Mutating a nanobody against a bacterial DUF427 protein

The target was a bacterial DUF427 domain-containing protein: MPRAIWNGRVIAESDDTVVVEGNHYFPRDAVRSEYLRASEKHTICVWKGRASYFSLQAEDERAEDAAWFYPKPFRPAARIGGRVAFGSGITIGE

The starting nanobody, numbered sequentially along its chain: QVQLQESGGGLVQAGGSLRLSCAASGRFELIKDMGWFRQAPGTEREFVAAIVLKTGRTYYADSVKGRFTISIDKAKNTVYLQMNSLKPEDTAVYYCAAQAYIGYGNYEAYWGQGTQVTVSS

Predicted structure:
């Protein structure tokens, strides 16, 4: 079962991930919201759409813009709509 | 830095064809994906087509599938959009876009200035 691990913490866990370009996209309800903080960062992928970001926070540890999701993906990426992926510094374990 | 220059827009009758070109310059070796978007007045910019440069894999909006073809000439760093069976609803400003590496595992989108396509009935 895929798990997203950040600084020894399991921040997401699901058997229902979608893998796109090597990133596991977790269902939003599988992500522990207590670690998420709002971000104003957005990026554009030419075939996935506009990504929105979260930062990760636990106690005094923070990873800026370390998670992203596509709230309104373009059609080719419809399967990852609303799902959350994690960047460098987060390990995906089984 | 990546710079994009579109060309090939114009006025065409319904049922006709146009080919748009987008020449990439600057650090074009950093480009991962290229694509085409369009925007009619009073609407959001919408996805049309994209190509992954490494694999050649292509993606299309449902509204253009079967009529438009995206392709690349890597020797010229140029992406094309062949638009066939044009309809009045295809009238828009067409923008070329590139997703390029900017370091530290990050990518950014770069945009051209746009080229007008007008399809008359």
């Amino acid at each position: 079962m895929p798990r997203a691990i950040w600084n020894g913490r399991v921040i997401a866990e699901s058997d229902d991930t979608v893998v796109v370009e090597g990133n596991h996209y977790f269902p939003r309800d599988a992500v522990r919201s207590e670690y998420l903080r709002a971000s104003e960062k957005h990026t554009i992928c030419v075939w996935k759409g506009r990504a929105s970001y979260f930062s990760l926070q636990a106690e005094d540890e923070r990873a800026e813009d370390a998670a992203w999701f596509y709230p309104k993906p373009f059609r080719p990426a419809a399967r990852i709509g609303g799902r959350v992926a994690f960047g460098s510094g987060i390990t995906i374990g089984e | 830095q990546v710079q994009l220059q579109e060309s090939g827009g114009g006025l065409v009758q319904a049922g006709g064809s146009l080919r748009l070109s987008c020449a990439a310059s600057g650090r074009f070796e950093l480009i991962k994906d290229m694509g085409w978007f369009r925007q009619a007045p009073g609407t959001e910019r919408e996805f049309v087509a994209a190509i992954v440069l490494k694999t050649g894999r292509t993606y299309y909006a449902d509204s253009v599938k079967g009529r438009f073809t995206i392709s690349i000439d890597k020797a010229k760093n140029t992406v094309y959009l062949q638009m066939n069976s044009l309809k009045p609803e295809d009238t828009a400003v067409y923008y070329c876009a590139a997703q390029a590496y900017i370091g530290y595992g990050n990518y950014e989108a770069y945009w051209g200035q746009g080229t007008q396509v007008t399809v008359s009935s």

All structures and changes in binding described here were predicted, not measured.

The first candidate changed Y to K at binder position 59, in CDR2, where the tyrosine rested against the target's W47 and P76. With this mutation, the predicted interface became much weaker than in the starting design. The complex could not be modelled reliably. A flexible, charged lysine was probably a poor partner for those two rings.

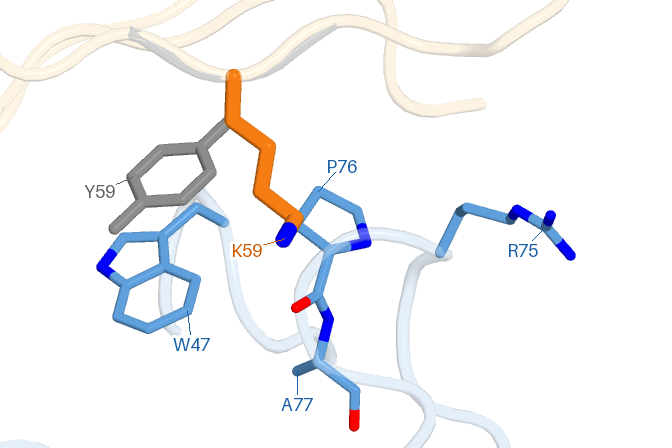
Y to K at position 59, overlaid on the earlier pose near target W47, R75, P76 and A77, with the old side chain gray, the new one orange and target residues blue. In every panel, a dashed line is a polar contact in that particular model; a bond that most other predictions lack is treated as absent in the text.

The next candidate paired two CDR3 mutations, Q to D at position 99 and A to N at position 109. The old residues lay against the target's C45 and I44, respectively. The pair was a predicted gain for binding and became the current lead. Both contacts survived, while D99 also reached target V46 and hydrogen bonded to its backbone, and N109 bonded to the backbone of I44. Short polar side chains seemed to suit this exposed stretch of main chain, though neither mutation could be credited alone.

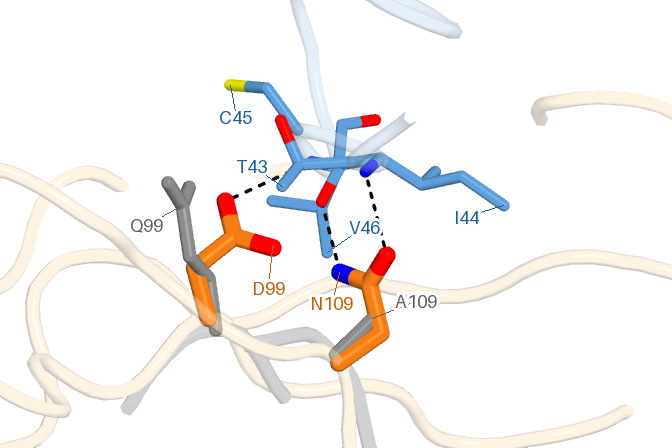
Q to D at position 99 and A to N at position 109, beside target T43, I44, C45 and V46.

Changing Y to G at position 59 removed the side chain that covered target W47 and P76. The resulting binder was predicted to grip far less firmly than the current lead. No trustworthy pose emerged, presumably because glycine left nothing to fill the space against the rings.

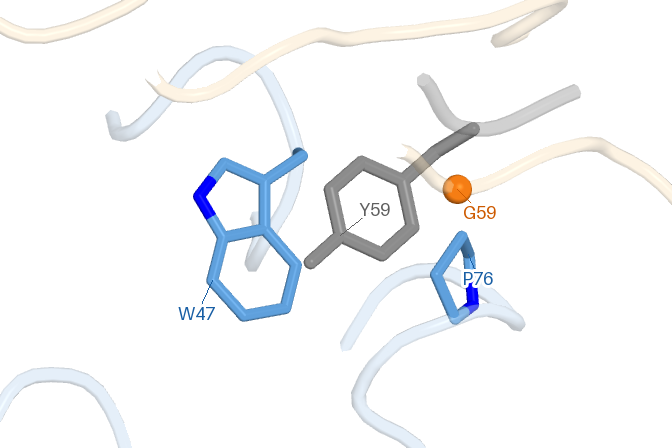
Y to G at position 59, with target W47 and P76.

E to Y at position 108 replaced a CDR3 glutamate that had no consistent contact with the target. It made for an essentially unchanged binder in the prediction, and the current lead stayed. The tyrosine found no partner either, which suggested that this side chain lay outside the interface.

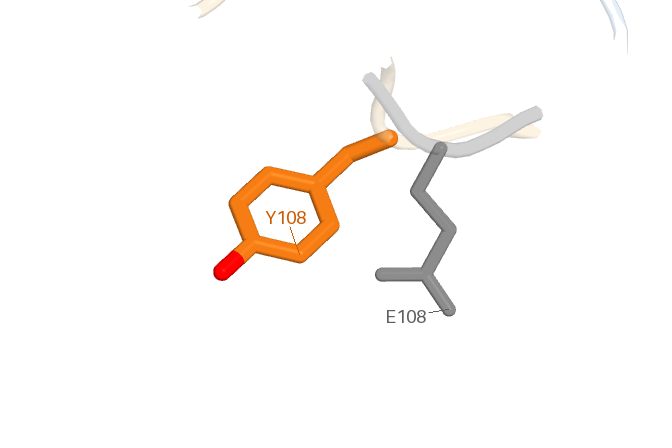
E to Y at position 108, with no target residue near enough to draw.

Another CDR3 candidate combined A to T at position 97 with N to Y at position 109. The alanine only grazed target V46, while the asparagine touched I44 and bonded to its backbone. The candidate was predicted to bind more loosely than the current lead. T97 still only grazed V46. Y109 lay against I44 and V46 without the hydrogen bond, and the binder's F37, F47 and A50 all lost contact with V46. The bulky ring may have crowded them away, although the threonine's share was unknown.

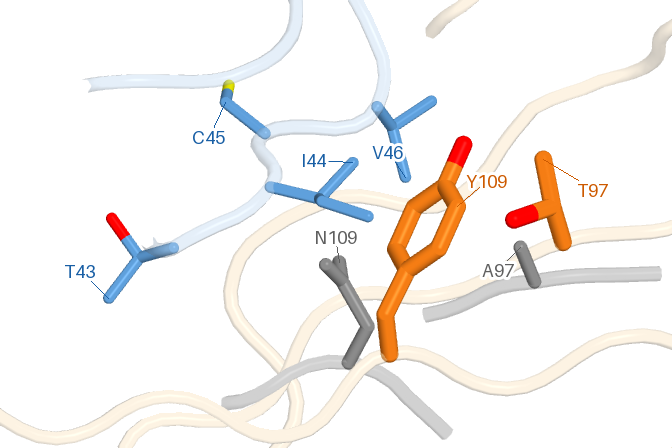
N to Y at position 109 and A to T at position 97, near target T43, I44, C45 and V46.

I to L at position 102 altered a CDR3 residue with no lasting hold on the target. Predicted binding was enhanced, and this became the current lead. The leucine made no steady contact itself, but the binder's Y104 now met target S88, and the backbone of its G105 hydrogen bonded to target Y53. Moving the side chain's branch point may have let the loop settle differently.

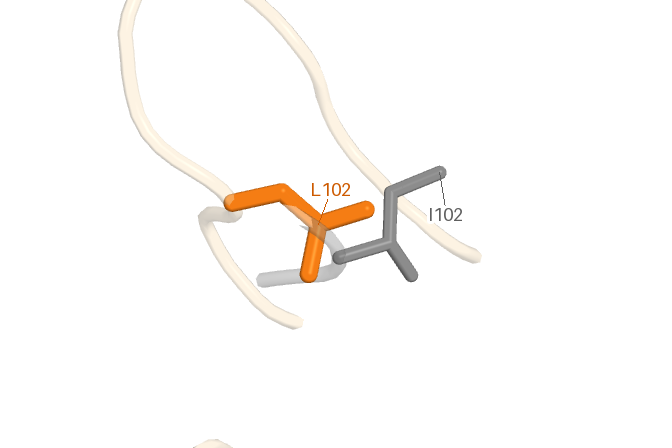
I to L at position 102, with no target residue near enough to draw.

In CDR2, A to I at position 50 enlarged a residue tucked against target V46 and W47. The predicted interface became much weaker, and the binder could not be placed with confidence. Isoleucine suited the greasy surroundings chemically, so the likely problem was a lack of room.

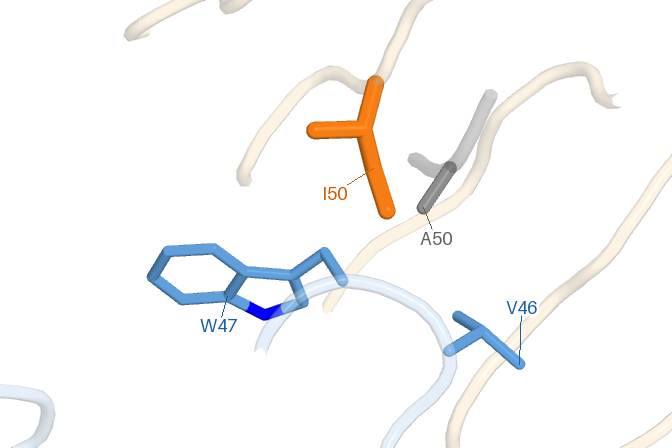
A to I at position 50, against target V46 and W47.

Nearby, V to R at position 52 replaced a valine that only brushed target E21 and W47. This was a large predicted loss for binding. Yet the arginine formed a salt bridge with E21 and lay against W47, and the binder's K32 was no longer close to the like charge of target K48. These favorable-looking contacts did not explain the result.

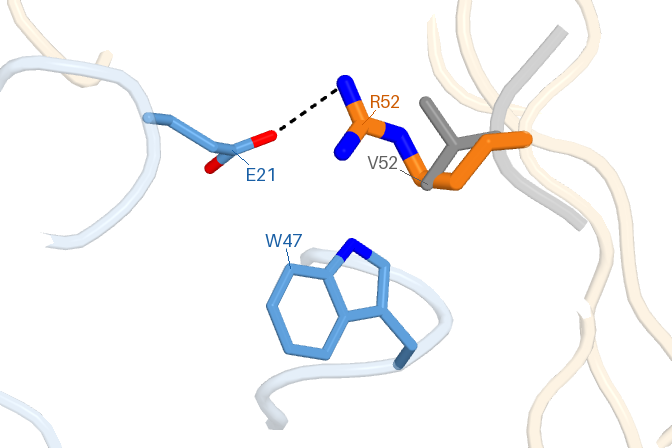
V to R at position 52, with target E21 and W47.

G to N at position 105 added a side chain to a CDR3 residue whose backbone bonded to target Y53. This yielded a binder predicted to grip more firmly, and it became the current lead. The backbone now bonded to target T43 as well, while the new side chain rested on W68 and hydrogen bonded to Y53, W68 and Y70. The binder's K32 also lost its proximity to target K48. An amide can both donate and accept hydrogen bonds, which probably suited the polar groups on this aromatic cluster.

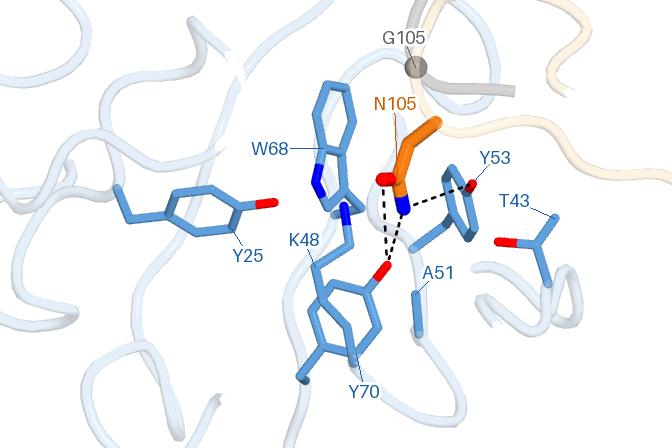
G to N at position 105, among target residues including T43, Y53, W68 and Y70.

The following candidate combined Y to E at position 59 with Y to F at position 107. Y59 covered target W47 and P76, while Y107, in CDR3, lay on target I44 and C45 and hydrogen bonded to K48. Together they made for a far worse binder in the prediction. E59 kept P76 but lost W47. F107 kept its packing but had no hydroxyl for K48, and the binder's K32 was again near that lysine. Either mutation could have contributed, though the earlier results at 59 made the glutamate a plausible culprit.

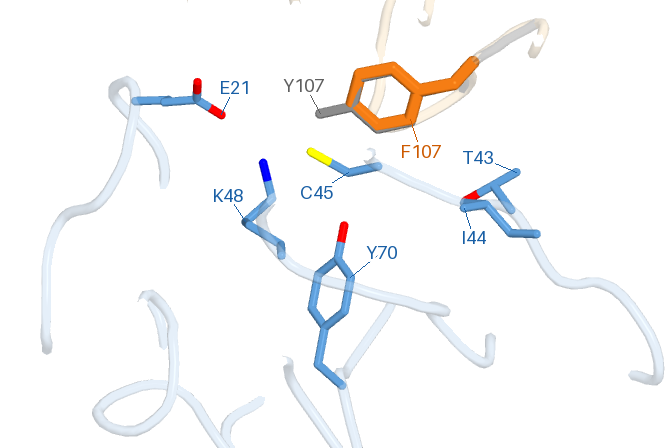
Y to F at position 107, near target residues including I44, C45 and K48.

In CDR1, G to R at position 35 replaced a glycine in faint contact with target V46. Modelled binding was far looser than for the current lead, and no dependable pose was found. There was probably no space for a long, charged side chain beside the valine.

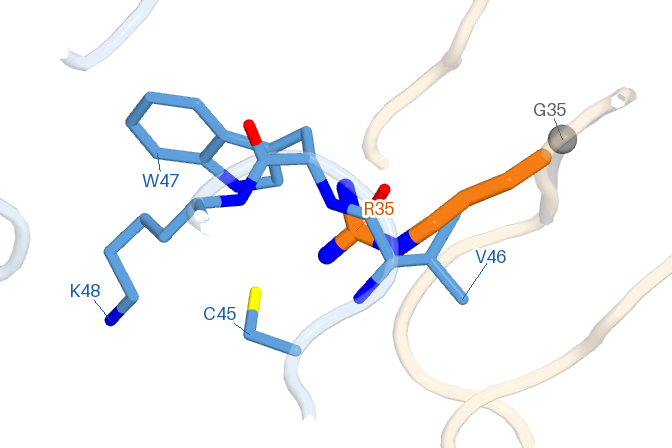
G to R at position 35, overlaid on the earlier pose near target C45, V46, W47 and K48.

Y to L at position 59 put an aliphatic side chain where the tyrosine met target W47 and P76. Predicted binding was diminished, though less than with lysine or glycine. Leucine kept both contacts, so nonpolar bulk seemed to do part of the job, with a broad, flat ring doing it better.

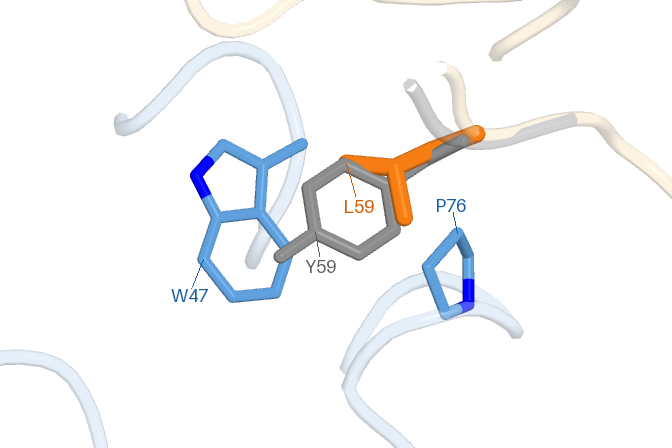
Y to L at position 59, against target W47 and P76.

K to N at position 32 replaced a CDR1 lysine that formed a salt bridge with target E21. The predicted interface became neither stronger nor weaker, and the mutation was not kept. N32 had no stable contact, but the binder's D33 was no longer near the like charge of E21, and its N105 now rested on target Y70. Either the bridge was worth little or these changes offset its loss.

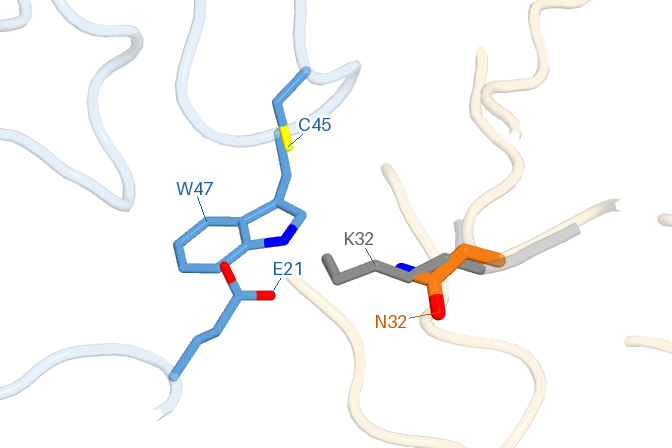
K to N at position 32, with target E21, C45 and W47.

Y to D at position 107 replaced the tyrosine that lay on target I44 and C45 and bonded to K48. It was a large predicted loss for binding. The aspartate only skimmed target T43 and formed no salt bridge with K48. The binder's N105 also lost its bond to target W68, although binder V52 gained contact with W47. Aspartate was probably too short and polar to stand in for the ring.

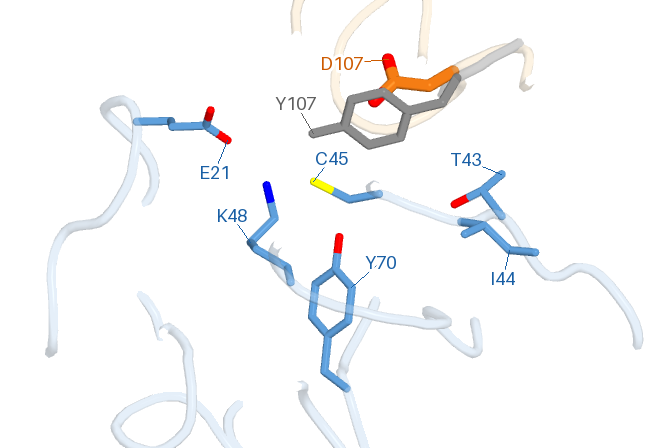
Y to D at position 107, near target residues including T43, I44, C45 and K48.

Y to P at position 59 again altered the binder's contact with target W47 and P76. This binder was predicted to grip less firmly than the current lead. Proline still touched both residues, and the packing around target W47 rearranged, with the binder's F47 and V52 gaining contact and its A50 losing it. Like leucine, proline appeared to be only a partial substitute for the aromatic ring.

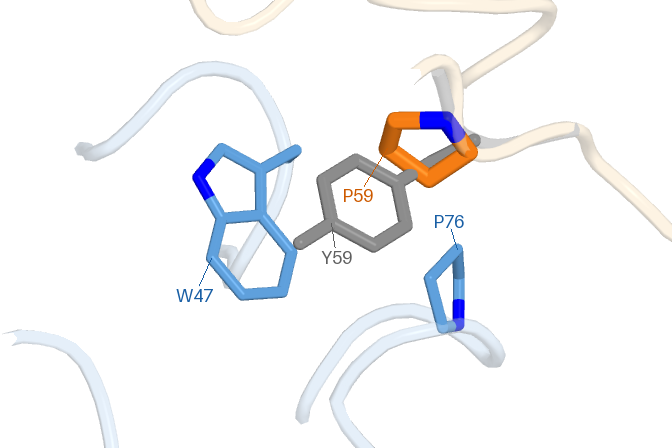
Y to P at position 59, against target W47 and P76.

Next came Y to M at position 107 with N to S at position 109. Both old residues touched target I44, with Y107 also engaging C45 and K48, and N109 bonding to the I44 backbone. The pair made for a much worse predicted binder. S109 kept the hydrogen bond but not the packing, and M107 merely brushed target T43. The binder shifted, and its N105 lost its bonds to target T43 and Y53. Losing the ring may have unseated the loop, but the serine's effect could not be separated out.

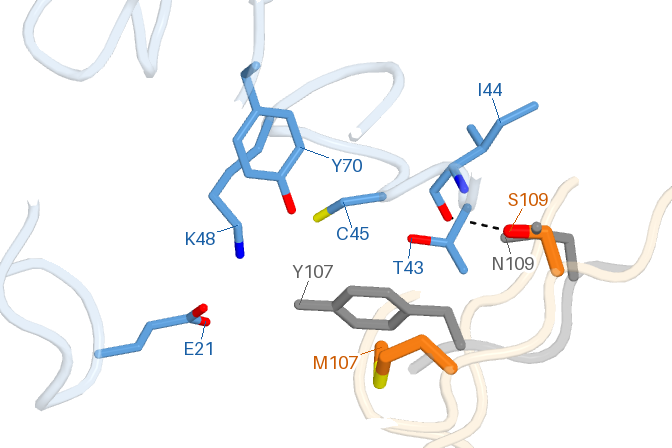
Y to M at position 107 and N to S at position 109, near target residues including T43, I44, C45 and K48.

Y to V at position 104 shortened a CDR3 residue that lay against the target loop at G87 and S88. Binding was predicted to be far looser than for the current lead. The valine touched target W68 instead, and the binder's Y107 lost contact with I44. Added contacts from binder F47 to target V46 and binder D99 to target C45 evidently did not compensate. The tyrosine's reach may have helped brace the whole of CDR3.

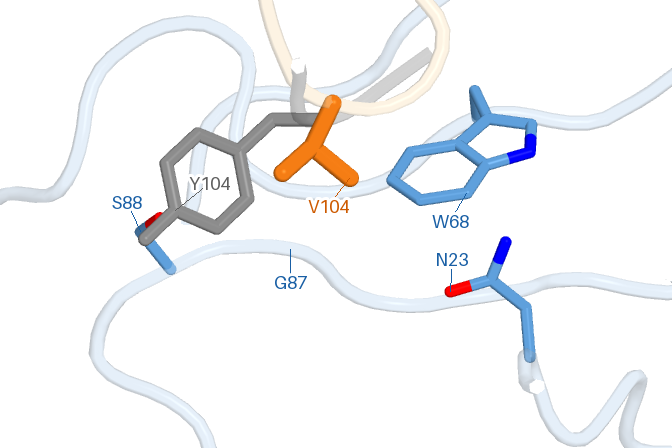
Y to V at position 104, with target N23, W68, G87 and S88.

N to R at position 109 replaced the asparagine that touched target I44 and bonded to its backbone. Predicted binding was sharply diminished, and the complex had no reliable pose. Arginine was probably too long for a site so close to the target's main chain.

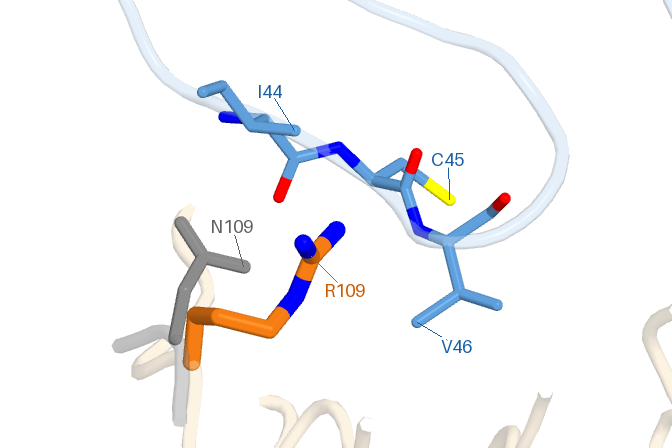
N to R at position 109, near target I44, C45 and V46.

Another candidate joined Y to L at position 59 with N to D at position 106. Y59 rested on target W47 and P76, and N106, in CDR3, hydrogen bonded to target K41. The predicted interface became much weaker. L59 kept both contacts and D106 formed a salt bridge with K41, but the binder's N105 lost its side-chain bond to target Y53. The leucine alone had cost less, so the aspartate likely added to the loss, perhaps by disturbing its neighbor.

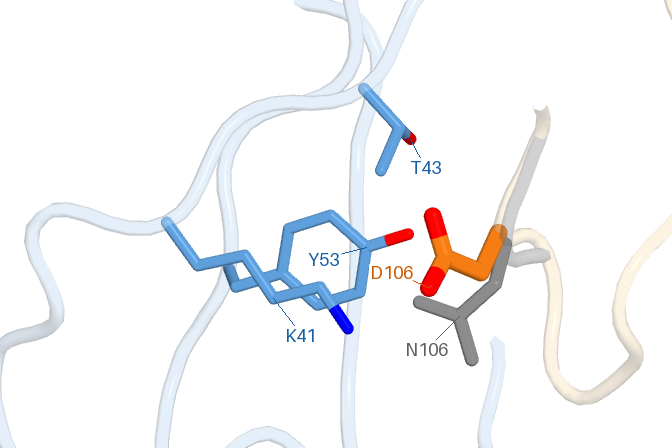
N to D at position 106, with target K41, T43 and Y53.

The best design carried Q to D at position 99, I to L at 102, G to N at 105 and A to N at 109, all in CDR3. It had a confidently modelled interface and was predicted to bind far better than the start.

Its sequence was: QVQLQESGGGLVQAGGSLRLSCAASGRFELIKDMGWFRQAPGTEREFVAAIVLKTGRTYYADSVKGRFTISIDKAKNTVYLQMNSLKPEDTAVYYCAADAYLGYNNYENYWGQGTQVTVSS

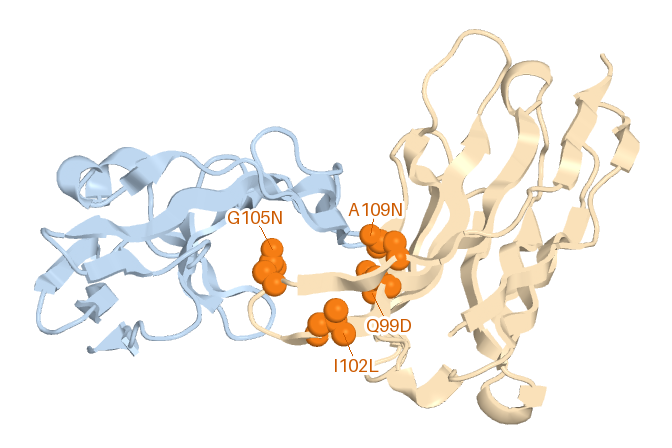
The final complex, with the target pale blue, the binder pale orange and the side chains that differ from the start as orange spheres.

For this target, the predictions favored nonpolar cover over its V46, W47, F74 and P76. The binder supplied this with F37, F47 and especially Y59, where no replacement matched tyrosine. Binder positions 35 and 50 did best left small. Along target residues 43 to 48, the predictions favored short polar side chains that reached the backbone, namely D99 and N109 as a pair, together with the ring of Y107. They also favored asparagine at binder position 105 for the target's Y53, W68 and Y70, tyrosine at 104 to reach its G87 and S88, and leucine at 102, apparently for loop shape.

The predictions argued against bulk at binder positions 35, 50 and 109, and against giving up the tyrosines at 59, 104 and 107. Charge pairing was a poor guide: candidates with new salt bridges to target E21 or K41 fared much worse, while removing the existing bridge to E21 made little predicted difference.